Client: The target is a DUF503 domain-containing protein from Clostridia: MPFRCFEAAFVIPGAESLKDKRMVVRSVKDRIRSRFNVSVAESADNDKWQRCALCFAVAASDNASAERIKQDIIGFLGSEPRIEVTQIREGT

The starting binder is a nanobody, numbered sequentially along its chain: QVQLVESGGGLVQAGGSLRLSCAASGFTFPIIVMHWYRQAPGKEREWVAAISVGSGITHYADSVKGRFTISRDNAKNTVYLQMNSLKPEDTAVYYCNVRVLSSGGTITKYWGQGTQVTVSS

Predicted complex (target, then binder):
């Protein structure tokens, strides 16, 4: 079945507090959900404001569509001015 | 070798227009997003606009919304910045920046050398 699971790790250079971090992360998650057919959650590895990661699960009608949605999400995150994406990790 | 070559800068009167180009070449990994930044003398470099390569989603700094348009030619691997209604405050060196996703999942940033835009009153 055509699935893509991945994690995006990023920093929030402008965040001066945990509250600032949470606001940016929530905003990014909401904008992702409104634009893409995807399930998104914060990674279990997040333990302080210094590390941010979002996990994604994409389901689509075929592998090409799932891959295209994945690449569009990665591009959207990379274009978001409040965050700086540092790594993409593939799920199994 | 990887290259980012900006062009289209120059001297223009307030109210005028310029179109900047940034041609990307030599990249072996996919470019996922292209940005424009600018830096005025004595100021920190500031973000101006971004375009995602796949979906074409655009973002703009508030100071340029409605005046600047970022666009991309997928076939030429080139990003453009159309700058209209230019103000003296837009005077800066404009830098192209690209984000590249390598095989290890690392996002790497590449910068051009910049092109000068000067807006006279």
């Amino acid at each position: 079945m055509p699935f893509r699971c991945f994690e995006a790790a990023f920093v929030i250079p402008g965040a001066e507090s945990l509250k600032d971090k949470r606001m940016v992360v929530r905003s990014v998650k909401d904008r992702i959900r409104s634009r893409f057919n995807v399930s998104v959650a914060e990674s279990a590895d997040n333990d302080k404001w210094q590390r941010c990661a979002l996990c994604f699960a994409v389901a689509a009608s075929d592998n090409a569509s799932a891959e295209r949605i994945k690449q569009d999400i990665i591009g959207f995150l990379g274009s978001e001015p409040r965050i700086e994406v540092t790594q993409i990790r593939e799920g199994t | 070798q990887v290259q980012l070559v900006e062009s289209g800068g120059g001297l223009v009167q307030a109210g005028g227009s310029l179109r900047l180009s940034c041609a990307a070449s030599g990249f072996t990994f996919p470019i996922i997003v292209m940005h424009w930044y600018r830096q005025a003398p004595g100021k920190e470099r500031e973000w101006v606009a971004a375009i995602s390569v796949g979906s074409g989603i655009t973002h703009y700094a508030d100071s340029v919304k409605g005046r600047f348009t970022i666009s991309r030619d997928n076939a030429k691997n080139t990003v453009y910045l159309q700058m209209n209604s230019l103000k003296p405050e837009d005077t800066a060196v404009y830098y192209c920046n690209v984000r590249v996703l390598s095989s290890g999942g690392t996002i790497t940033k590449y910068w051009g050398q910049g092109t000068q835009v000067t807006v006279s009153s």

Consultant: Every structure and binding effect discussed here is computed rather than measured.

Client: Does the binder edit G105->T tend to improve or spoil predicted binding?

Consultant: It tends to spoil it, badly. G105, in CDR3, makes a backbone-to-backbone hydrogen bond with I88 on a target strand. With threonine, no reliable binding arrangement emerges. Glycine can adopt backbone angles that a branched residue resists, which may matter here. The starting design remains the current lead.

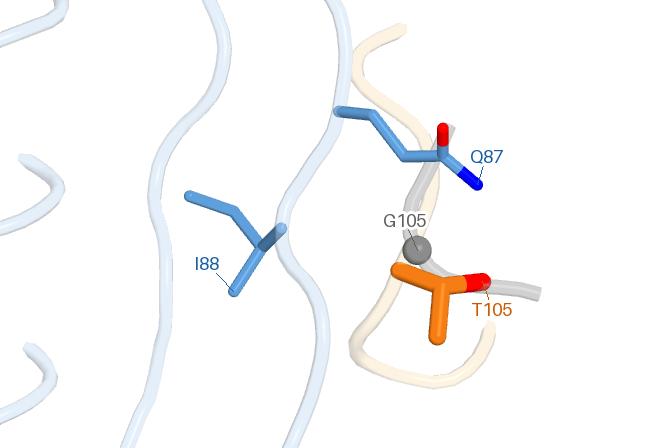
G105->T beside target Q87 and I88, with the old side chain gray, the new one orange and target residues blue. Here and below, any dashes link polar atoms that lie close in one sampled model; the text follows the consensus of the predictions, so the two can differ.

Client: Is predicted binding worse or better with H59->N?

Consultant: Much better. In CDR2, H59 rests against the target's helical F76 and S79 and hydrogen-bonds to S79. Asparagine gives up that packing but keeps the bond, adding others to the S79 backbone and target R31. Its compact amide, both donor and acceptor, seems well matched to this polar spot. This becomes the current lead.

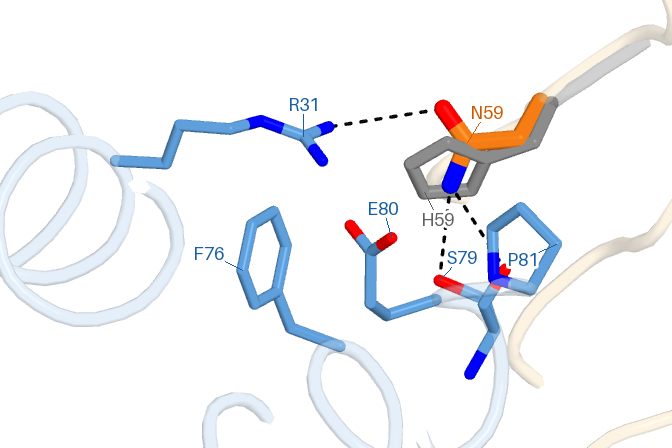
H59->N with target R31, F76, S79 and P81.

Client: What would you expect G105->S together with I107->G to do to binding strength?

Consultant: Probably weaken it greatly. In the current lead, these CDR3 residues pair with the target's backbone at I88 and T86, and I107 also lies against target V85 and T86. The edited binder finds no convincing placement. Losing that hydrophobic side chain could loosen the pairing, but either edit may be responsible. Neither is kept.

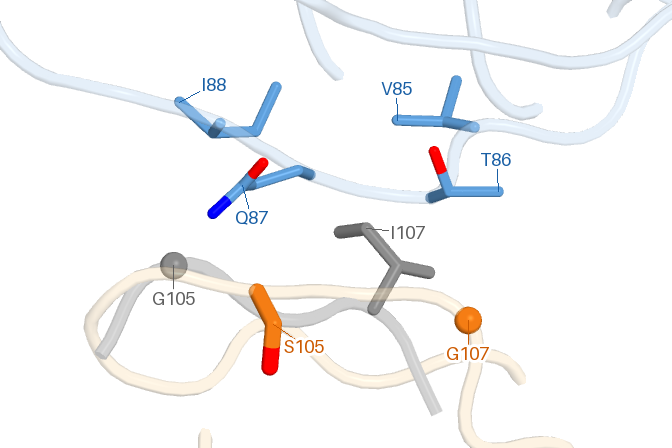
G105->S and I107->G along target V85 to I88.

Client: Suppose S52->I were introduced. What would happen to binding?

Consultant: Probably little change at all. S52 in CDR2 touches target G75, and isoleucine extends to F76 and S79. Elsewhere, binder H35 gains contact with S79 and I107 with I88. However, binder S55 loses its packing against D72, I57 its contact with F76, and N59 its bond to the S79 backbone. Gains and losses appear to cancel, so serine stays.

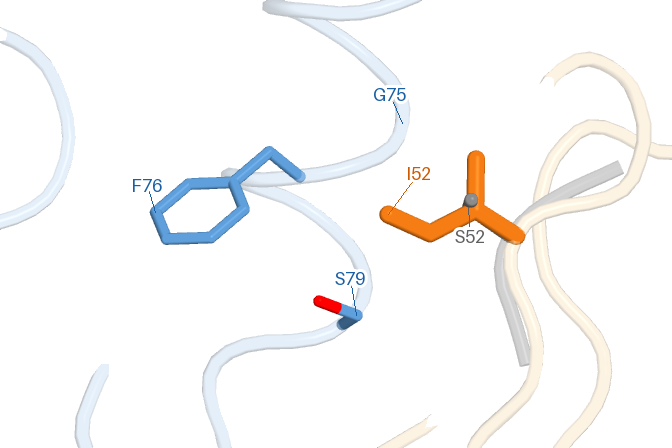
S52->I facing target G75, F76 and S79.

Client: Is P30->R expected to increase affinity?

Consultant: No; essentially no change is expected. P30 in CDR1 has no consistent contact with the target, whereas arginine reaches Q71 on the target helix and hydrogen-bonds to it. A peripheral bond from a flexible side chain may be worth little more than the bonds to water it replaces. The current lead keeps proline.

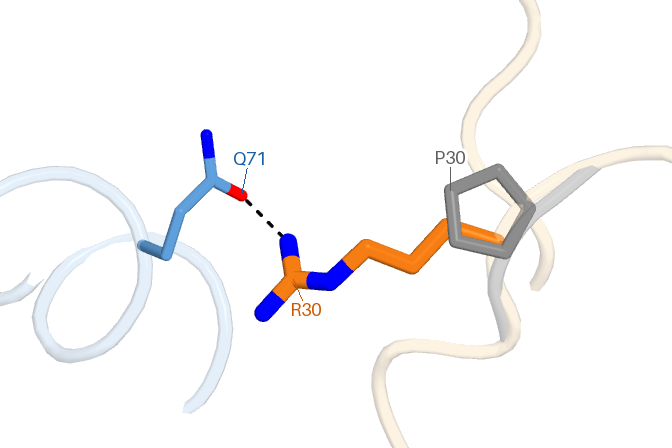
P30->R near target Q71.

Client: Does N59->G tend to improve or spoil binding in the predictions?

Consultant: It tends to spoil it. The binder's N59 hydrogen-bonds to target R31 and S79, including the S79 backbone, while glycine holds no lasting contact. This suggests that asparagine contributes through its own polar interactions, beyond simply removing histidine's bulk. N59 stays.

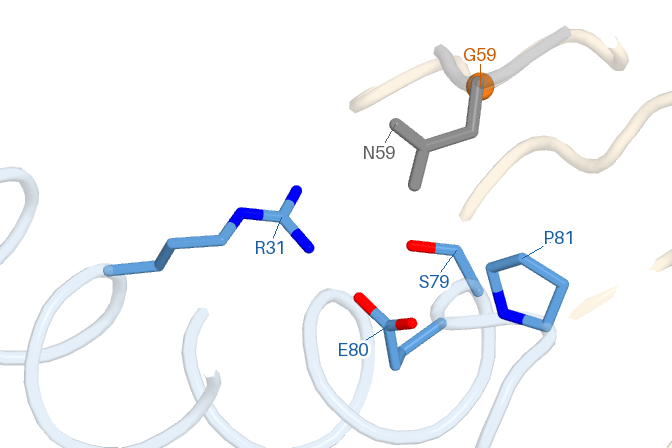
N59->G with target R31, S79, E80 and P81.

Client: Is modelled binding worse or better with G54->S and I107->V together?

Consultant: Better. G54 in CDR2 only grazes target D72. Serine hydrogen-bonds to D72 and the backbone of target Q71, and also nestles against Q71. V107 preserves isoleucine's contacts with target V85 and T86, including the backbone pairing. The new bonds make serine a plausible contributor, but neither edit is tested alone. Both enter the current lead.

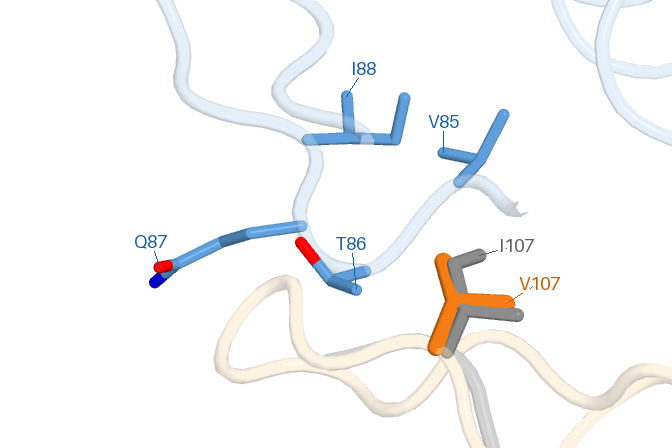
I107->V against target V85 to I88.

Client: What would you expect V107->D to do to binding, if anything?

Consultant: Probably weaken it severely. V107 sits against target V85 and T86 while pairing with the T86 backbone; with aspartate, the complex cannot be placed with confidence. Valine is hydrophobic and favors extended strands, whereas aspartate suits strands poorly and is costly to shield from water. Either could explain the loss. Valine stays.

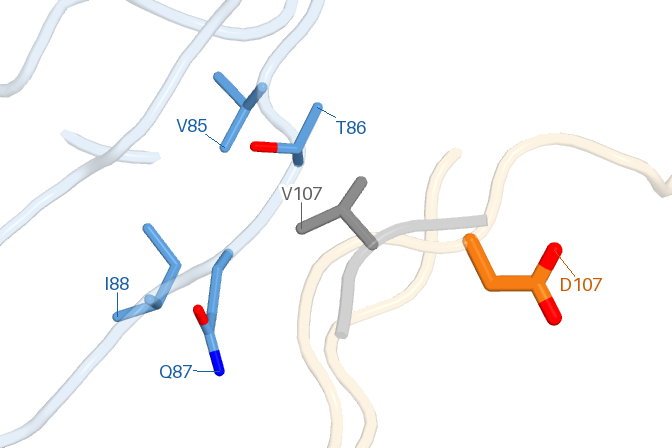
V107->D beside target V85, T86, Q87 and I88.

Client: Suppose the next round introduces L101->R. What would happen to binding?

Consultant: It would probably weaken. L101 in CDR3 leans on target I88. Arginine keeps that contact and adds a hydrogen bond to the I88 backbone and a salt bridge with target E90, though binder N59 loses a bond to S79. The additions apparently fail to compensate, perhaps because leucine's shape fits I88 better. The edit is dropped.

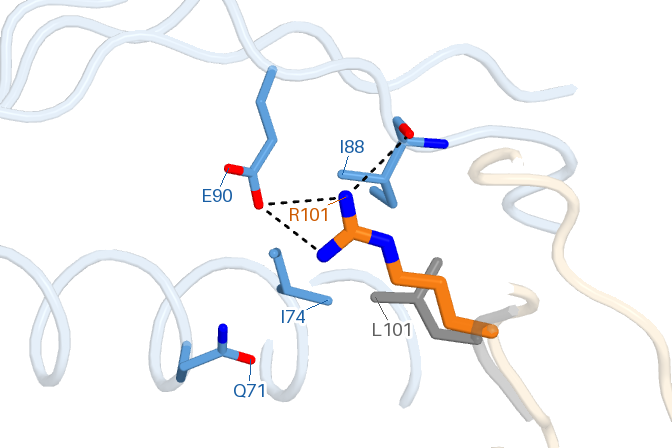
L101->R among target Q71, I74, I88 and E90.

Client: Is S52->Y expected to increase affinity?

Consultant: No; a large decrease is expected. The binder's S52 sits against G75 on the target helix, but tyrosine ends up against the strand residues V85 and I88, with the nanobody docked differently. Since isoleucine is tolerated, I infer that there is some room here, but too little for a long, rigid ring. The current lead is unchanged.

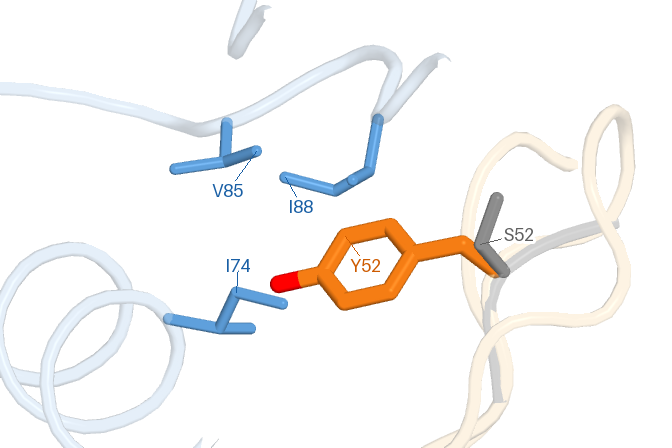
S52->Y with target I74, V85 and I88, the old binder overlaid on the new pose.

Client: Does L101->F tend to improve or spoil computed binding?

Consultant: It tends to spoil it, by a wide margin. Both leucine and phenylalanine contact target I88, so the contacts do not explain the drop. With arginine also faring worse, this position may need leucine's size and shape, with hydrophobicity alone being insufficient. L101 stays.

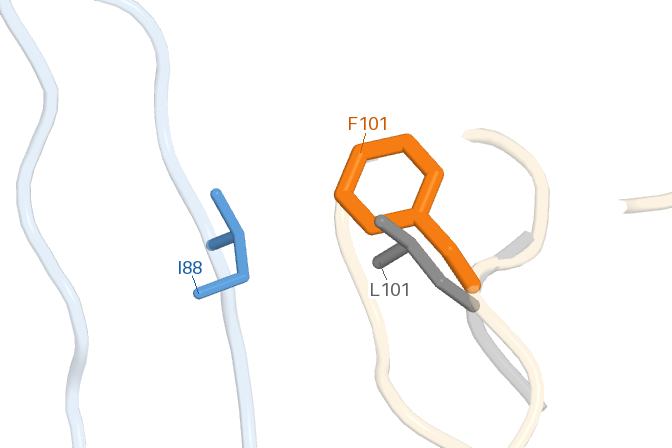
L101->F next to target I88.

Client: Is predicted binding worse or better with V33->I and A50->P?

Consultant: Worse. V33 in CDR1 touches target G78 and S79, while isoleucine retains only G78. P50 in CDR2 meets S79 as alanine does. Binder I57 picks up contacts with D72 and G75, and V107 with Q87, but H35 loses its hydrogen bond to the G78 backbone and S54 its bonds to Q71 and D72. Extra bulk or proline's rigidity may shift the binder on the helix. Neither edit is kept.

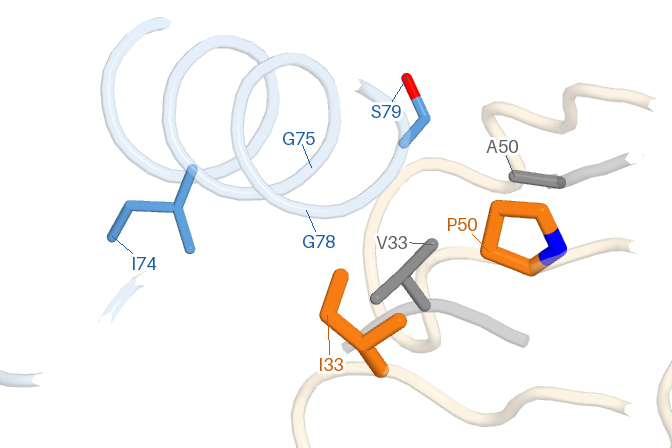
V33->I and A50->P facing target I74, G75, G78 and S79.

Client: What would you expect from G105->R?

Consultant: Probably weaker binding. Arginine preserves glycine's backbone bond with target I88, but brings a positive charge close to target R89, which likely repels it. Size alone cannot explain this position, since the smaller threonine does more damage. Glycine's conformational freedom may be the common factor, and G105 stays.

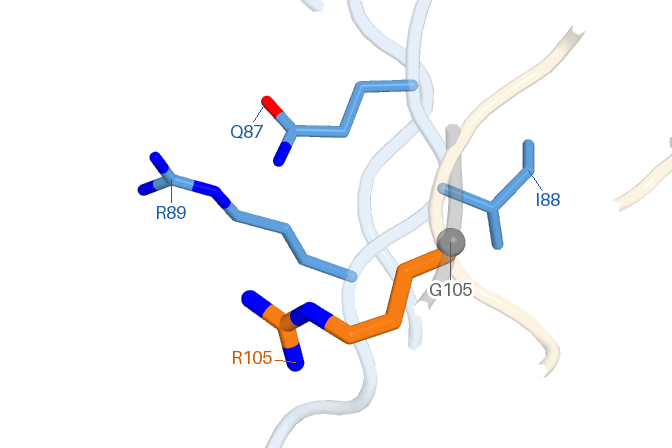
G105->R near target Q87, I88 and R89.

Client: Suppose V107->E and K109->R were introduced together. What would happen to binding?

Consultant: It would probably weaken sharply. E107 retains the backbone pairing with target T86 and the contact with V85, but no longer packs against T86. Further along CDR3, R109 still touches target E84, yet trades lysine's salt bridge for a hydrogen bond to the V85 backbone. Binder V33 gains contact with G75, and S54 loses packing against Q71. The aspartate result makes another acid at 107 suspect, though the lost bridge may matter too. Both edits are discarded.

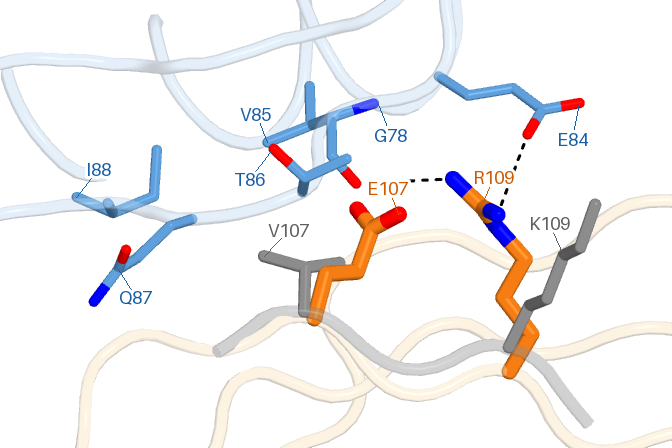
V107->E and K109->R along target E84 to I88.

Client: Is V33->A expected to increase affinity?

Consultant: Yes, an increase is expected. Alanine keeps valine's contacts with target G78 and S79. Binder I32 now reaches target I74, and the bond from N59 to R31 shows up again, although S54 loses its bond to the Q71 backbone. A smaller side chain may let the binder settle more comfortably against the helix. A33 joins the current lead.

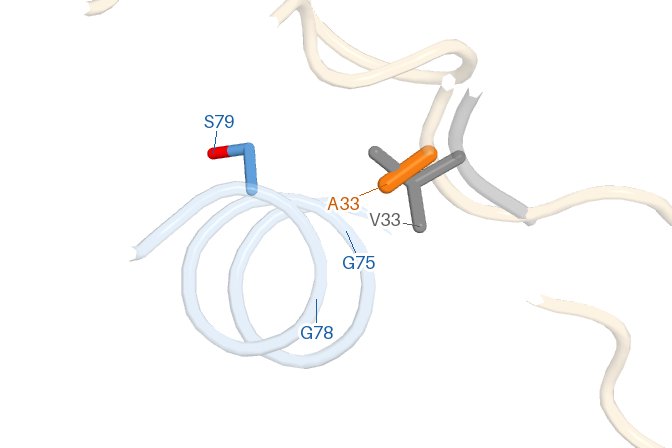
V33->A opposite target G75, G78 and S79.

Client: Does T106->D tend to improve or spoil predicted binding?

Consultant: It seems to do neither. T106 in CDR3 only brushes target T86 and Q87. Aspartate hydrogen-bonds to Q87, and binder S54 gains packing against D72. Side chains alternate direction along a strand, so 106 may face solvent and tolerate a charge that 107 does not. Threonine stays.

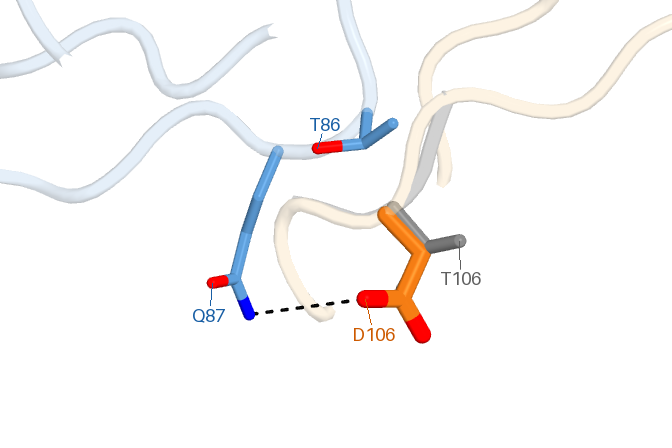
T106->D beside target T86 and Q87.

Client: Is modelled binding worse or better with S54->V and R99->G?

Consultant: Much worse. Valine still touches target Q71 but lacks the hydroxyl that bonds to D72. R99 in CDR3 only skims target G78, I83 and E84, and glycine has no stable contact. Binder L101 gains contact with I74, but K109 loses its packing and salt bridge with E84, and N59 its bond to the S79 backbone. R99 may support neighboring residues, though the two edits' effects cannot be separated. Neither is kept.

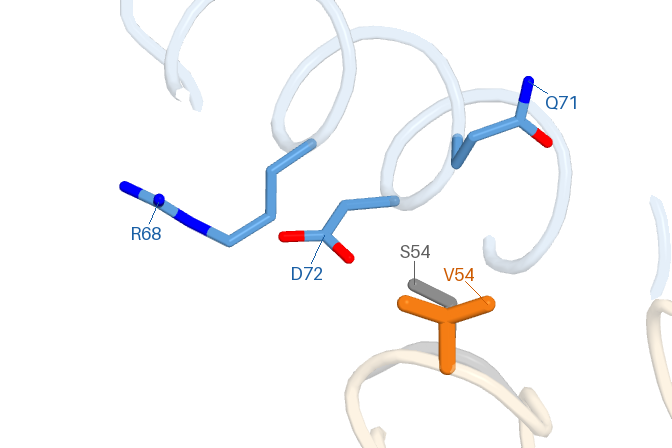
S54->V with target R68, Q71 and D72.

Client: Which design comes out best overall?

Consultant: The one carrying V33->A, G54->S, H59->N and I107->V. It is predicted to bind far better than the starting nanobody, with a confidently modelled interface.

Its sequence is: QVQLVESGGGLVQAGGSLRLSCAASGFTFPIIAMHWYRQAPGKEREWVAAISVSSGITNYADSVKGRFTISRDNAKNTVYLQMNSLKPEDTAVYYCNVRVLSSGGTVTKYWGQGTQVTVSS

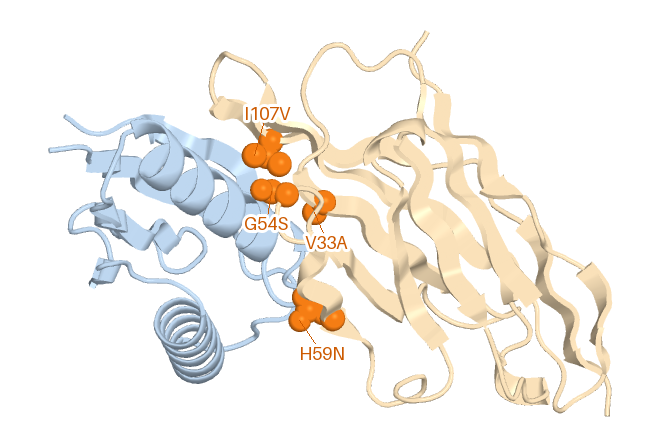
The whole final complex, with the target pale blue, the binder pale orange and side chains that differ from the start as orange spheres.

Client: What does this target want from a binder?

Consultant: The predictions favor a close fit to two surfaces. Against the target helix from Q71 to S79, they favor compact side chains: alanine at binder position 33 and asparagine at 59, whose amide bonds to target R31 and S79. Serine at 54 offers a hydroxyl to target D72, although its benefit is never isolated. Around these, binder H35 bonds to the G78 backbone, I57 meets F76, and framework W47 covers P81.

Along the target strand from E84 to I88, they favor CDR3 backbone pairing through glycine at 105 and valine or isoleucine at 107. Leucine at 101 supplies the hydrophobic contact with target I88, and lysine at 109 the salt bridge with E84.

The predictions argue against tyrosine at 52, arginine or phenylalanine at 101, replacing glycine at 105, an acid at 107, and removing the side chain at 59. Extra hydrogen bonds from positions 30 and 106 bring no predicted gain, so preserving the central fit appears to matter more than adding contacts at its edge.